User: How can a nanobody grip a surface where greasy side chains on exposed strands lie among acidic and basic ones, so that covering one kind means accommodating the others? My target is a DUF2299 domain-containing protein from Acidianus.

Target: MEEIDWDHYTKLLPTLEGTITEFVGRLTKAGIEKVSYDIFPFDIASVVVGFQWNGYRLSISLEDIKIIHGSIKIAFRLRVSVAKEVSLKKVYYSDQELQKDLTVKSIAEEVIQTNPKEILCVLMKGYNVLRDNFKDLPTIESKC

Starting nanobody: EVQLVESGGGLVQAGGSLRLSCVASGIDARLYGTAWYRQPPGNERDWVATIRYRKTEYADSVKGRFTVSRDNAKNTLYLQMNSLEPEDTATYYCWDDFWFIWGQGTLVTVSS

Computed backbone of the complex, before any changes:
């Protein structure tokens, strides 16, 4: 039976953070801008990485992270998402630009069970899905 | 449609408290609202507070009085505002640093 074990999830956090930081570094070295990530250790165990490319906001997330009972493996849902960035102006007191047209679409979704040490490879898999849909995305370091 | 919706604004006496909420919604993706900003009447939009993994930060003018928090299961960002002053009067906006979007704002008026 699989359960969310919040104590073991918090012990996984340094590995998640280190792996995400390495992946973010690869994106940054390739010239990708506005790269951000967050880790949600409470309520929902998940991590997300996002960045900007040619008028799009692109995202790779690992959702609903669970530790598999009796195993060193984890399970989660890999999601790859795309939003066409609406040209946003900074909001000043007299200038309002509509943000209502932003549409976020999930372009891939896969349930994965794997070893925590393979998480970097999973993130690379997500990036390759984005490259299949955005052919001009740069090649990044692929070693995992 | 993807959007951030603030609520909880209103009129309150100086010294009072309000709790603002920002509910994020989307059809195909999760939004995570990460910050609060405020725009006093006739002025620029100013940063108030940001919540991040392991780190929460506040503007000096609100430290000790305001607390930001997040309920990820409800996809909701909160701002608890205590010891309100007339200078806190503003439209308060929620901001998502991941998707770079703003909410519509909720007006807070603090009377003397």
């Amino acid at each position: 039976m699989e359960e969310i074990d919040w104590d073991h999830y918090t012990k996984l956090l340094p590995t998640l953070e280190g792996t995400i930081t390495e992946f973010v570094g690869r994106l940054t070295k390739a010239g990708i801008e506005k790269v951000s990530y967050d880790i949600f250790p409470f309520d929902i165990a998940s991590v997300v990485v996002g960045f900007q490319w040619n008028g799009y906001r692109l995202s790779i997330s690992l959702e609903d992270i669970k530790i598999i009972h009796g195993s060193i493996k984890i399970a989660f849902r890999l999601r790859v998402s795309v939003a066409k960035e609406v040209s946003l102006k900074k909001v000043y007191y007299s200038d309002q630009e509509l943000q209502k047209d932003l549409t976020v679409k999930s372009i891939a979704e896969e349930v994965i069970q794997t070893n925590p040490k393979e998480i970097l490879c999973v993130l690379m898999k997500g990036y390759n899905v984005l490259r299949d849909n955005f052919k001009d995305l740069p090649t990044i370091e692929s070693k995992c | 449609e993807v959007q951030l919706v603030e609520s909880g604004g209103g009129l309150v006496q100086a010294g009072g408290s309000l709790r603002l909420s920002c509910v994020a919604s989307g059809i195909d993706a999760r939004l995570y609202g990460t910050a609060w900003y405020r725009q006093p009447p006739g002025n620029e939009r100013d940063w108030v507070a940001t919540i991040r993994y392991r780190k929460t930060e506040y503007a000096d003018s609100v430290k000790g009085r305001f607390t930001v928090s997040r309920d990820n299961a409800k996809n909701t960002l909160y701002l608890q505002m205590n010891s309100l002053e007339p200078e806190d009067t503003a439209t308060y906006y929620c901001w998502d640093d991941f998707w770079f979007i703003w909410g519509q704002g909720t007006l807070v008026t603090v009377s003397s």

Expert: It has to bury nonpolar surface while leaving charges with water or a partner. All structures and binding effects here come from computation, not experiment. Numbering runs sequentially along each chain, with no antibody scheme.

At the start, the binder's CDR1 covers target Phe40, Ile44 and Val48, CDR2 reaches target Glu17 and Ile39, and CDR3 lies across target Val48, Arg57 and Val104. Each step modifies the best design so far, called the template.

User: What happens with Y32F, Y53I and F98Y?

Expert: Predicted affinity decreases. In the template, binder Tyr32 rests on target Phe40 and Val48, binder Tyr53 on target Leu13, Ile39 and Pro41, and binder Phe98 on the strand around target Val48. All three patches are altered at once, and the variant has no reliable placement, so no single change can be blamed.

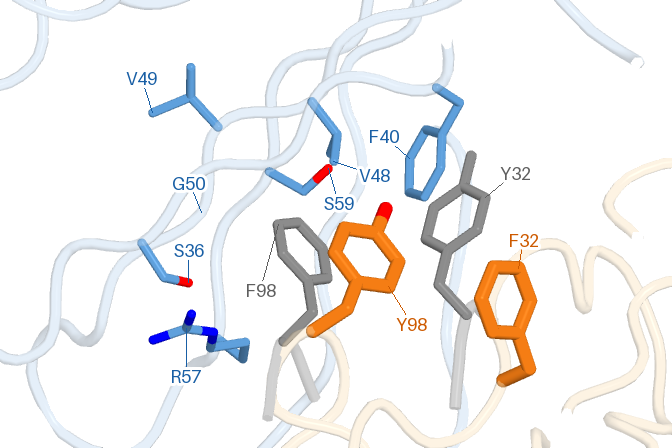
F98Y and Y32F near target Phe40, Val48 and Arg57, with old side chains gray, new ones orange and target residues blue. Here and below, any dashes link polar atoms that lie close in one sampled model; the text follows the consensus of the predictions, so the two can differ.

User: And D97N?

Expert: It is predicted to be harmless, but no improvement, so the template stays. Asp97 in the binder's CDR3 has no steady contact, and its neutral counterpart asparagine only brushes target Ser36 and Arg57. Binder Phe100 gains contact with target Arg57 while binder Trp102 loses some contacts, which may balance out.

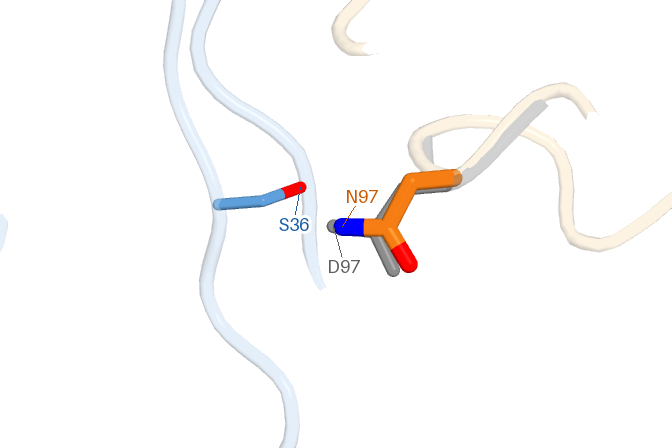
D97N beside target Ser36.

User: What about F100T?

Expert: The variant is predicted to bind worse. Binder Phe100 only grazes target residues such as Lys34, Arg57 and Leu88, which hardly explains the loss, and the new complex is uncertain. A short, branched threonine may suit the shape of CDR3 less well.

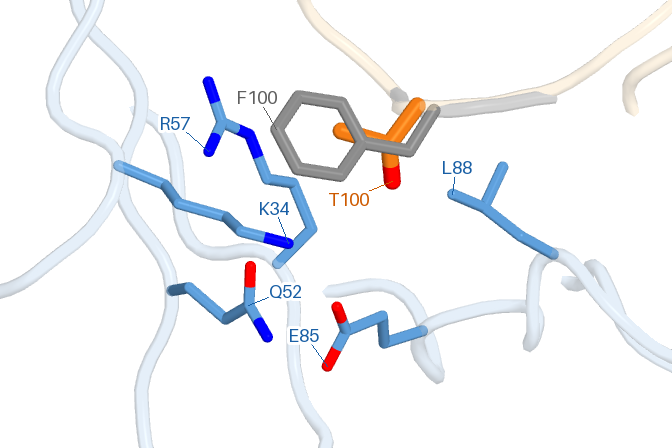
F100T near target Lys34, Arg57 and Leu88.

User: How do D28Y, D97N and F100E fare?

Expert: Together they are predicted to be harmful, and no dependable binding mode emerges. Binder Asp28 in CDR1 lightly touches the strand around target Ser106, and binder Phe100 lies near target Glu85, which could repel a glutamate. Since D97N alone is tolerated, suspicion falls on the other two changes.

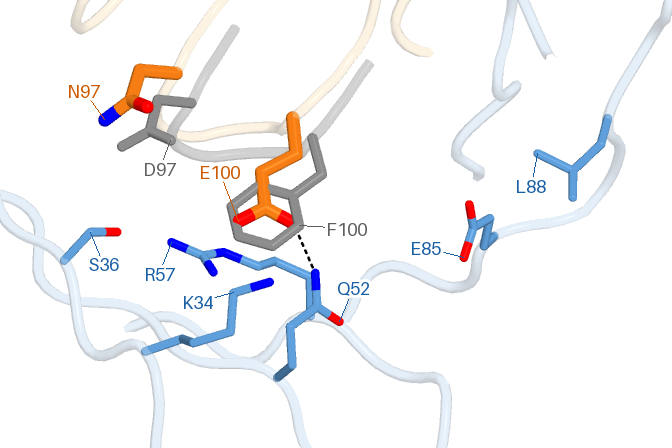
F100E and D97N near target Ser36, Arg57 and Glu85.

User: What do R52Y and I101M do?

Expert: Predicted affinity decreases, leaving the starting design as the template. Binder Arg52 in CDR2 skims target Asp38, and binder Ile101 in CDR3 sits against target Leu102. Removing a positive charge near an acid or reshaping a nonpolar contact could each cost something, but the variant cannot be placed well enough to tell.

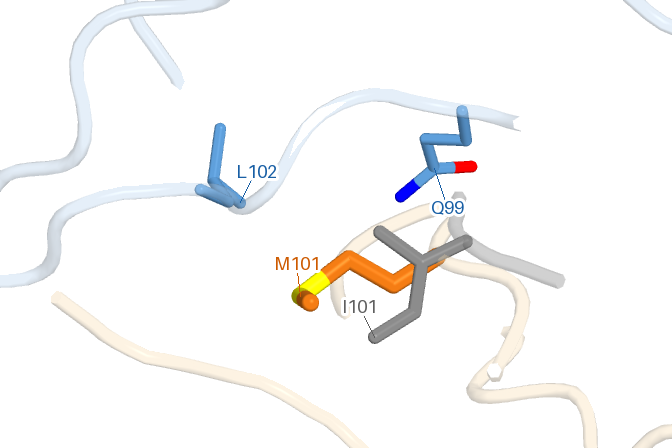
I101M beside target Gln99 and Leu102.

User: And F98M?

Expert: This change is predicted to be helpful and enters the template. Binder Phe98 lies on target Val48, Val49, Gly50 and Ser59. Methionine keeps the Val48 contact and the backbone hydrogen bond to target Arg57, but reaches toward target Ser36 and Tyr37. Its flexible chain may fit these strands better than a rigid ring. Binder Asp97 and Phe100 also gain contacts with target Arg57.

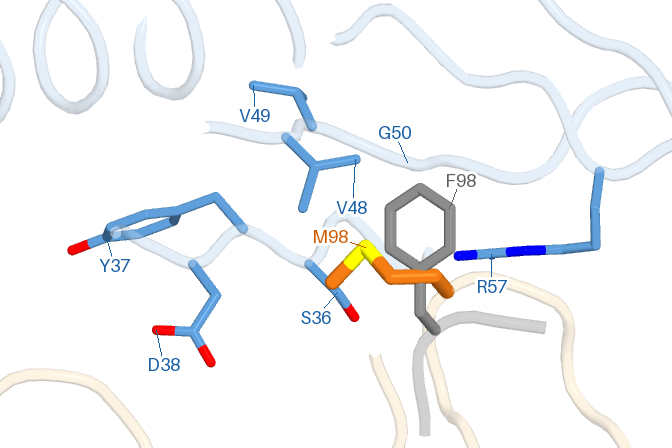
F98M among target Ser36, Tyr37, Val48 and Arg57.

User: What follows from D97W?

Expert: The design is predicted to bind worse. Binder Asp97 now hydrogen-bonds to target Ser36 and has a backbone hydrogen bond with target Arg57. Tryptophan may be too bulky for this polar spot, though its own contacts are uncertain.

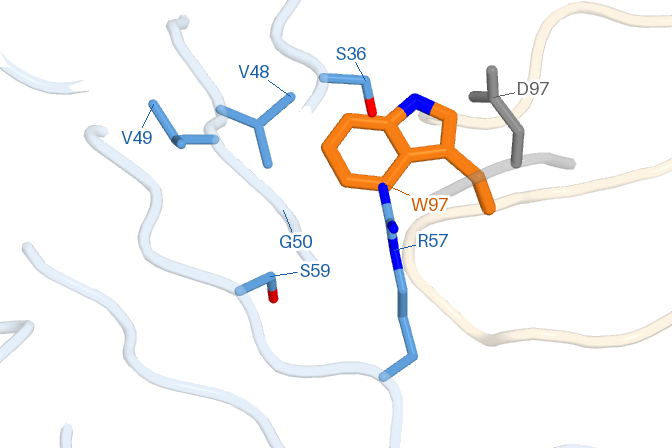
D97W near target Ser36, Val48 and Arg57.

User: How about G26K, R52K and W99F?

Expert: Predicted affinity increases, and all three are carried forward. Where binder Arg52 makes only glancing contact, lysine hydrogen-bonds to the backbone of target Tyr37 and lies against target Asp38, a suitable neighbor for a positive charge. In CDR3, Phe99 keeps tryptophan's contacts with target Ser59, Ala83 and Val104 and sheds the rest. Binder position 26 has no steady contact either way. The step does not separate their contributions.

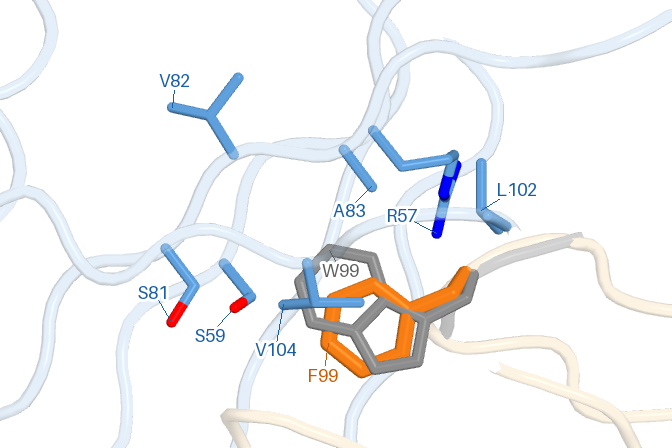
W99F near target Ser59, Ala83 and Val104.

User: What does D97L do?

Expert: It is predicted to be very harmful. The template's Asp97 has a backbone hydrogen bond with target Arg57, whereas the leucine variant finds no convincing placement. With asparagine tolerated earlier and tryptophan disfavored, the position seems to prefer a small polar side chain.

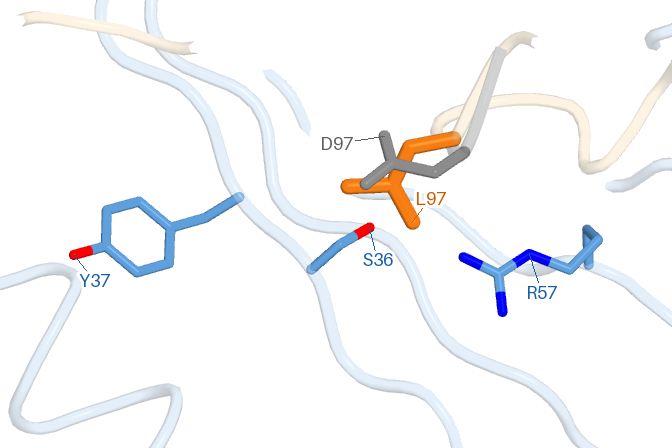
D97L near target Ser36, Tyr37 and Arg57.

User: And R30M with Y53K?

Expert: Predicted affinity decreases sharply. In the binder's CDR1, Met30 touches target Ser46 and Glu63 but gives up arginine's salt bridge to target Asp64. Binder Lys53 meets target Tyr37 instead of covering target Glu17, Ile39 and Pro41. The nanobody shifts, and its framework Arg70 loses a salt bridge to target Asp38, so the cost may extend beyond the changed residues.

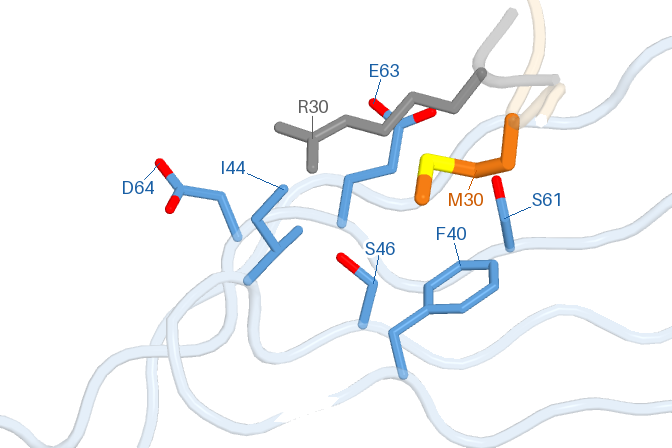
R30M near target Ser46, Glu63 and Asp64.

User: What comes of T34Q, Y53D and D97A?

Expert: This variant is predicted to bind far worse, with no trustworthy arrangement on the target. Aspartate replaces the binder's Tyr53 ring with a negative charge near target Glu17 and Asp38, which plausibly repel it. Binder Ala97 loses a polar group near target Arg57, and Gln34 enlarges a binder residue that just reaches target Asp38. Any of these could contribute.

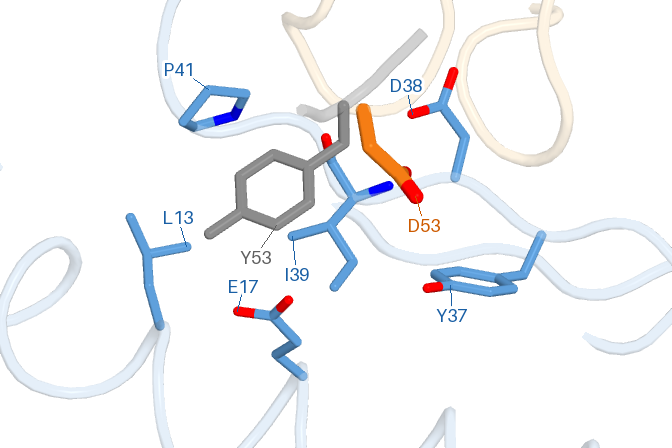
Y53D near target Glu17, Asp38 and Ile39.

User: How do Y32S and F100Q fare?

Expert: The pair is predicted to be helpful and joins the template. Binder Tyr32 lies against target Phe40 and Ile44, while serine has no steady contact here. Binder Gln100 keeps phenylalanine's contacts with target Lys34 and Arg57, and a long, neutral polar chain may suit those charged neighbors. Binder Phe99 also trades target Ser59 for Leu102. The contacts do not clearly explain the gain.

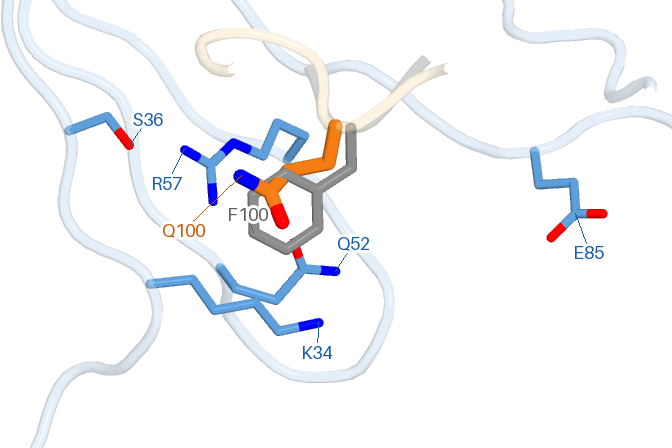
F100Q near target Lys34 and Arg57.

User: What about Y53L?

Expert: Predicted affinity decreases greatly. Leucine keeps the backbone hydrogen bond to target Asp38 and the contact with target Ile39, but loses tyrosine's reach to target Glu17 and Pro41, and the binder moves. Hydrophobicity alone appears insufficient. The long aromatic side chain probably matters, consistent with the earlier combinations containing isoleucine, lysine or aspartate here.

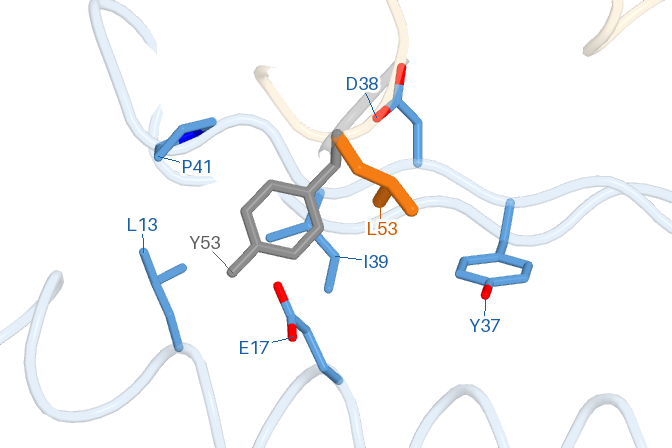
Y53L among target Glu17, Tyr37, Ile39 and Pro41.

User: And G33S?

Expert: The design is predicted to bind far better and becomes the template. Neither glycine nor serine at this CDR1 position makes steady contact with the target. Elsewhere, binder Val2 gains target Leu102, binder Ile27 gains target Val104, and binder Asp28 forms a backbone hydrogen bond with target Ser81, although a few other contacts are lost. Serine restricts the backbone more than glycine, so it may act by settling the loop.

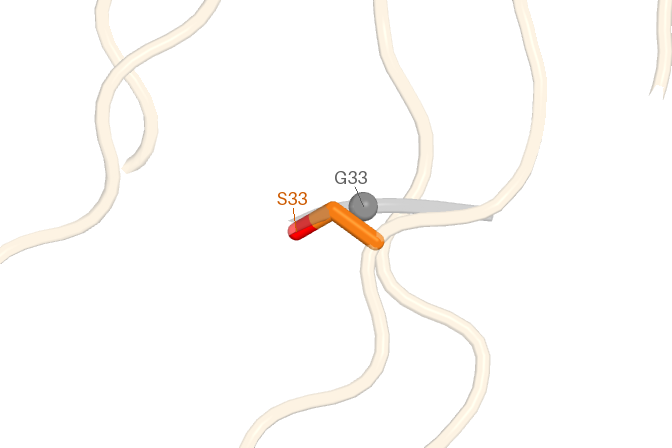
G33S in the binder, with no target residue close enough to draw.

User: What happens with D28Q?

Expert: It is predicted to be strongly harmful. Besides its backbone bond with target Ser81, binder Asp28 rests against target Ser106. The longer, uncharged glutamine might disturb that fit or the shape of CDR1, but the modelled complex is too uncertain to show how.

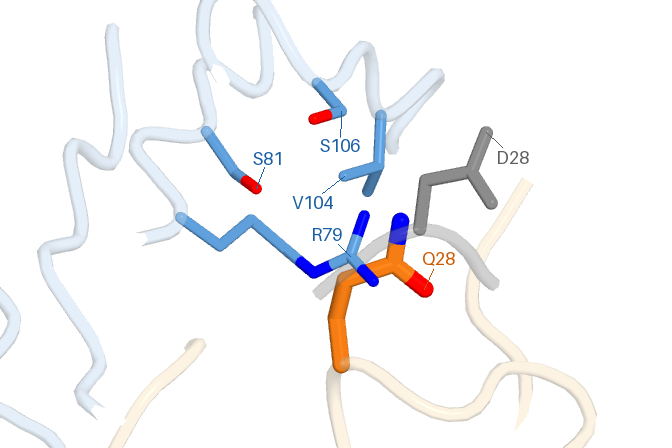
D28Q near target Arg79, Ser81 and Ser106.

User: What do A29G, S32Y and M98F do?

Expert: Predicted affinity decreases steeply. Binder Ser32, which now hydrogen-bonds to target Asp38, gives way to a ring on target Phe40 and Val48. Binder Phe98 loses methionine's contacts with target Ser36 and Tyr37, and binder Gly29 loses alanine's faint ones. The nanobody shifts, and its Val2 and Ile27 leave target Leu102 and Val104. The restored rings and a looser loop may together favor a poorer orientation.

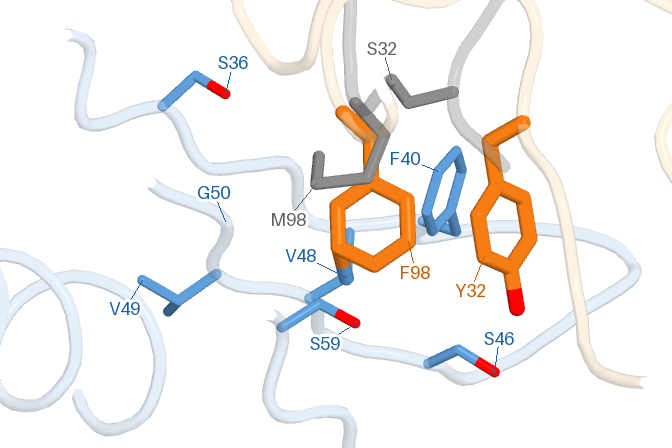
M98F and S32Y near target Ser36, Phe40 and Val48.

User: How about R30H, S32G and F99L?

Expert: The result is predicted to bind much worse, so the template stands. Binder Arg30 lies across target Phe40, Ile44 and Val48, whereas histidine merely skims target Ser59 and Glu63. Binder Gly32 loses the hydrogen bond to target Asp38, and binder Leu99 keeps target Leu102 but loses Arg57 and Ala83. Three smaller side chains probably leave too much surface uncovered.

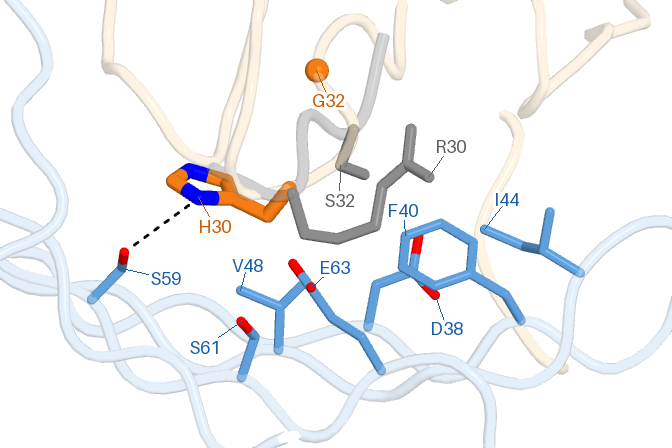
R30H and S32G near target Asp38, Phe40, Ile44 and Glu63.

User: Which design comes out best overall?

Expert: It is the template carrying G26K, Y32S, G33S, R52K, F98M, W99F and F100Q. It is predicted to bind far better than the start, with a confidently modelled interface.

Final sequence: EVQLVESGGGLVQAGGSLRLSCVASKIDARLSSTAWYRQPPGNERDWVATIKYRKTEYADSVKGRFTVSRDNAKNTLYLQMNSLEPEDTATYYCWDDMFQIWGQGTLVTVSS

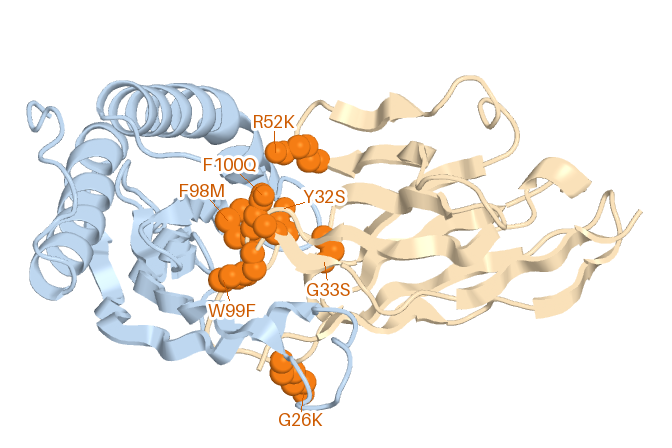
The final complex, with the target pale blue, the binder pale orange and side chains that differ from the start as orange spheres.

User: So what does this target want from a binder?

Expert: The predictions favor polar partners for its acids: binder Ser32 and Arg70 at target Asp38, binder Lys52 at the neighboring backbone, and binder Arg54 at target Glu17. For the nonpolar patches, they favor binder Tyr53 over target Ile39 and Pro41, the long chain of binder Arg30 over target Phe40, and flexible binder Met98 on target Val48. The binder's Val2, Ile27, Phe99 and Ile101 cover the area around target Leu102 and Val104.

They also favor a small polar residue at binder position 97, aspartate at 28 and serine at 33, the last apparently for loop shape. They disfavor large hydrophobic residues at 97, threonine at 100 and replacing the tyrosine at 53. Preferences drawn only from combined changes, such as those at binder positions 30, 32, 52 and 99, are less certain.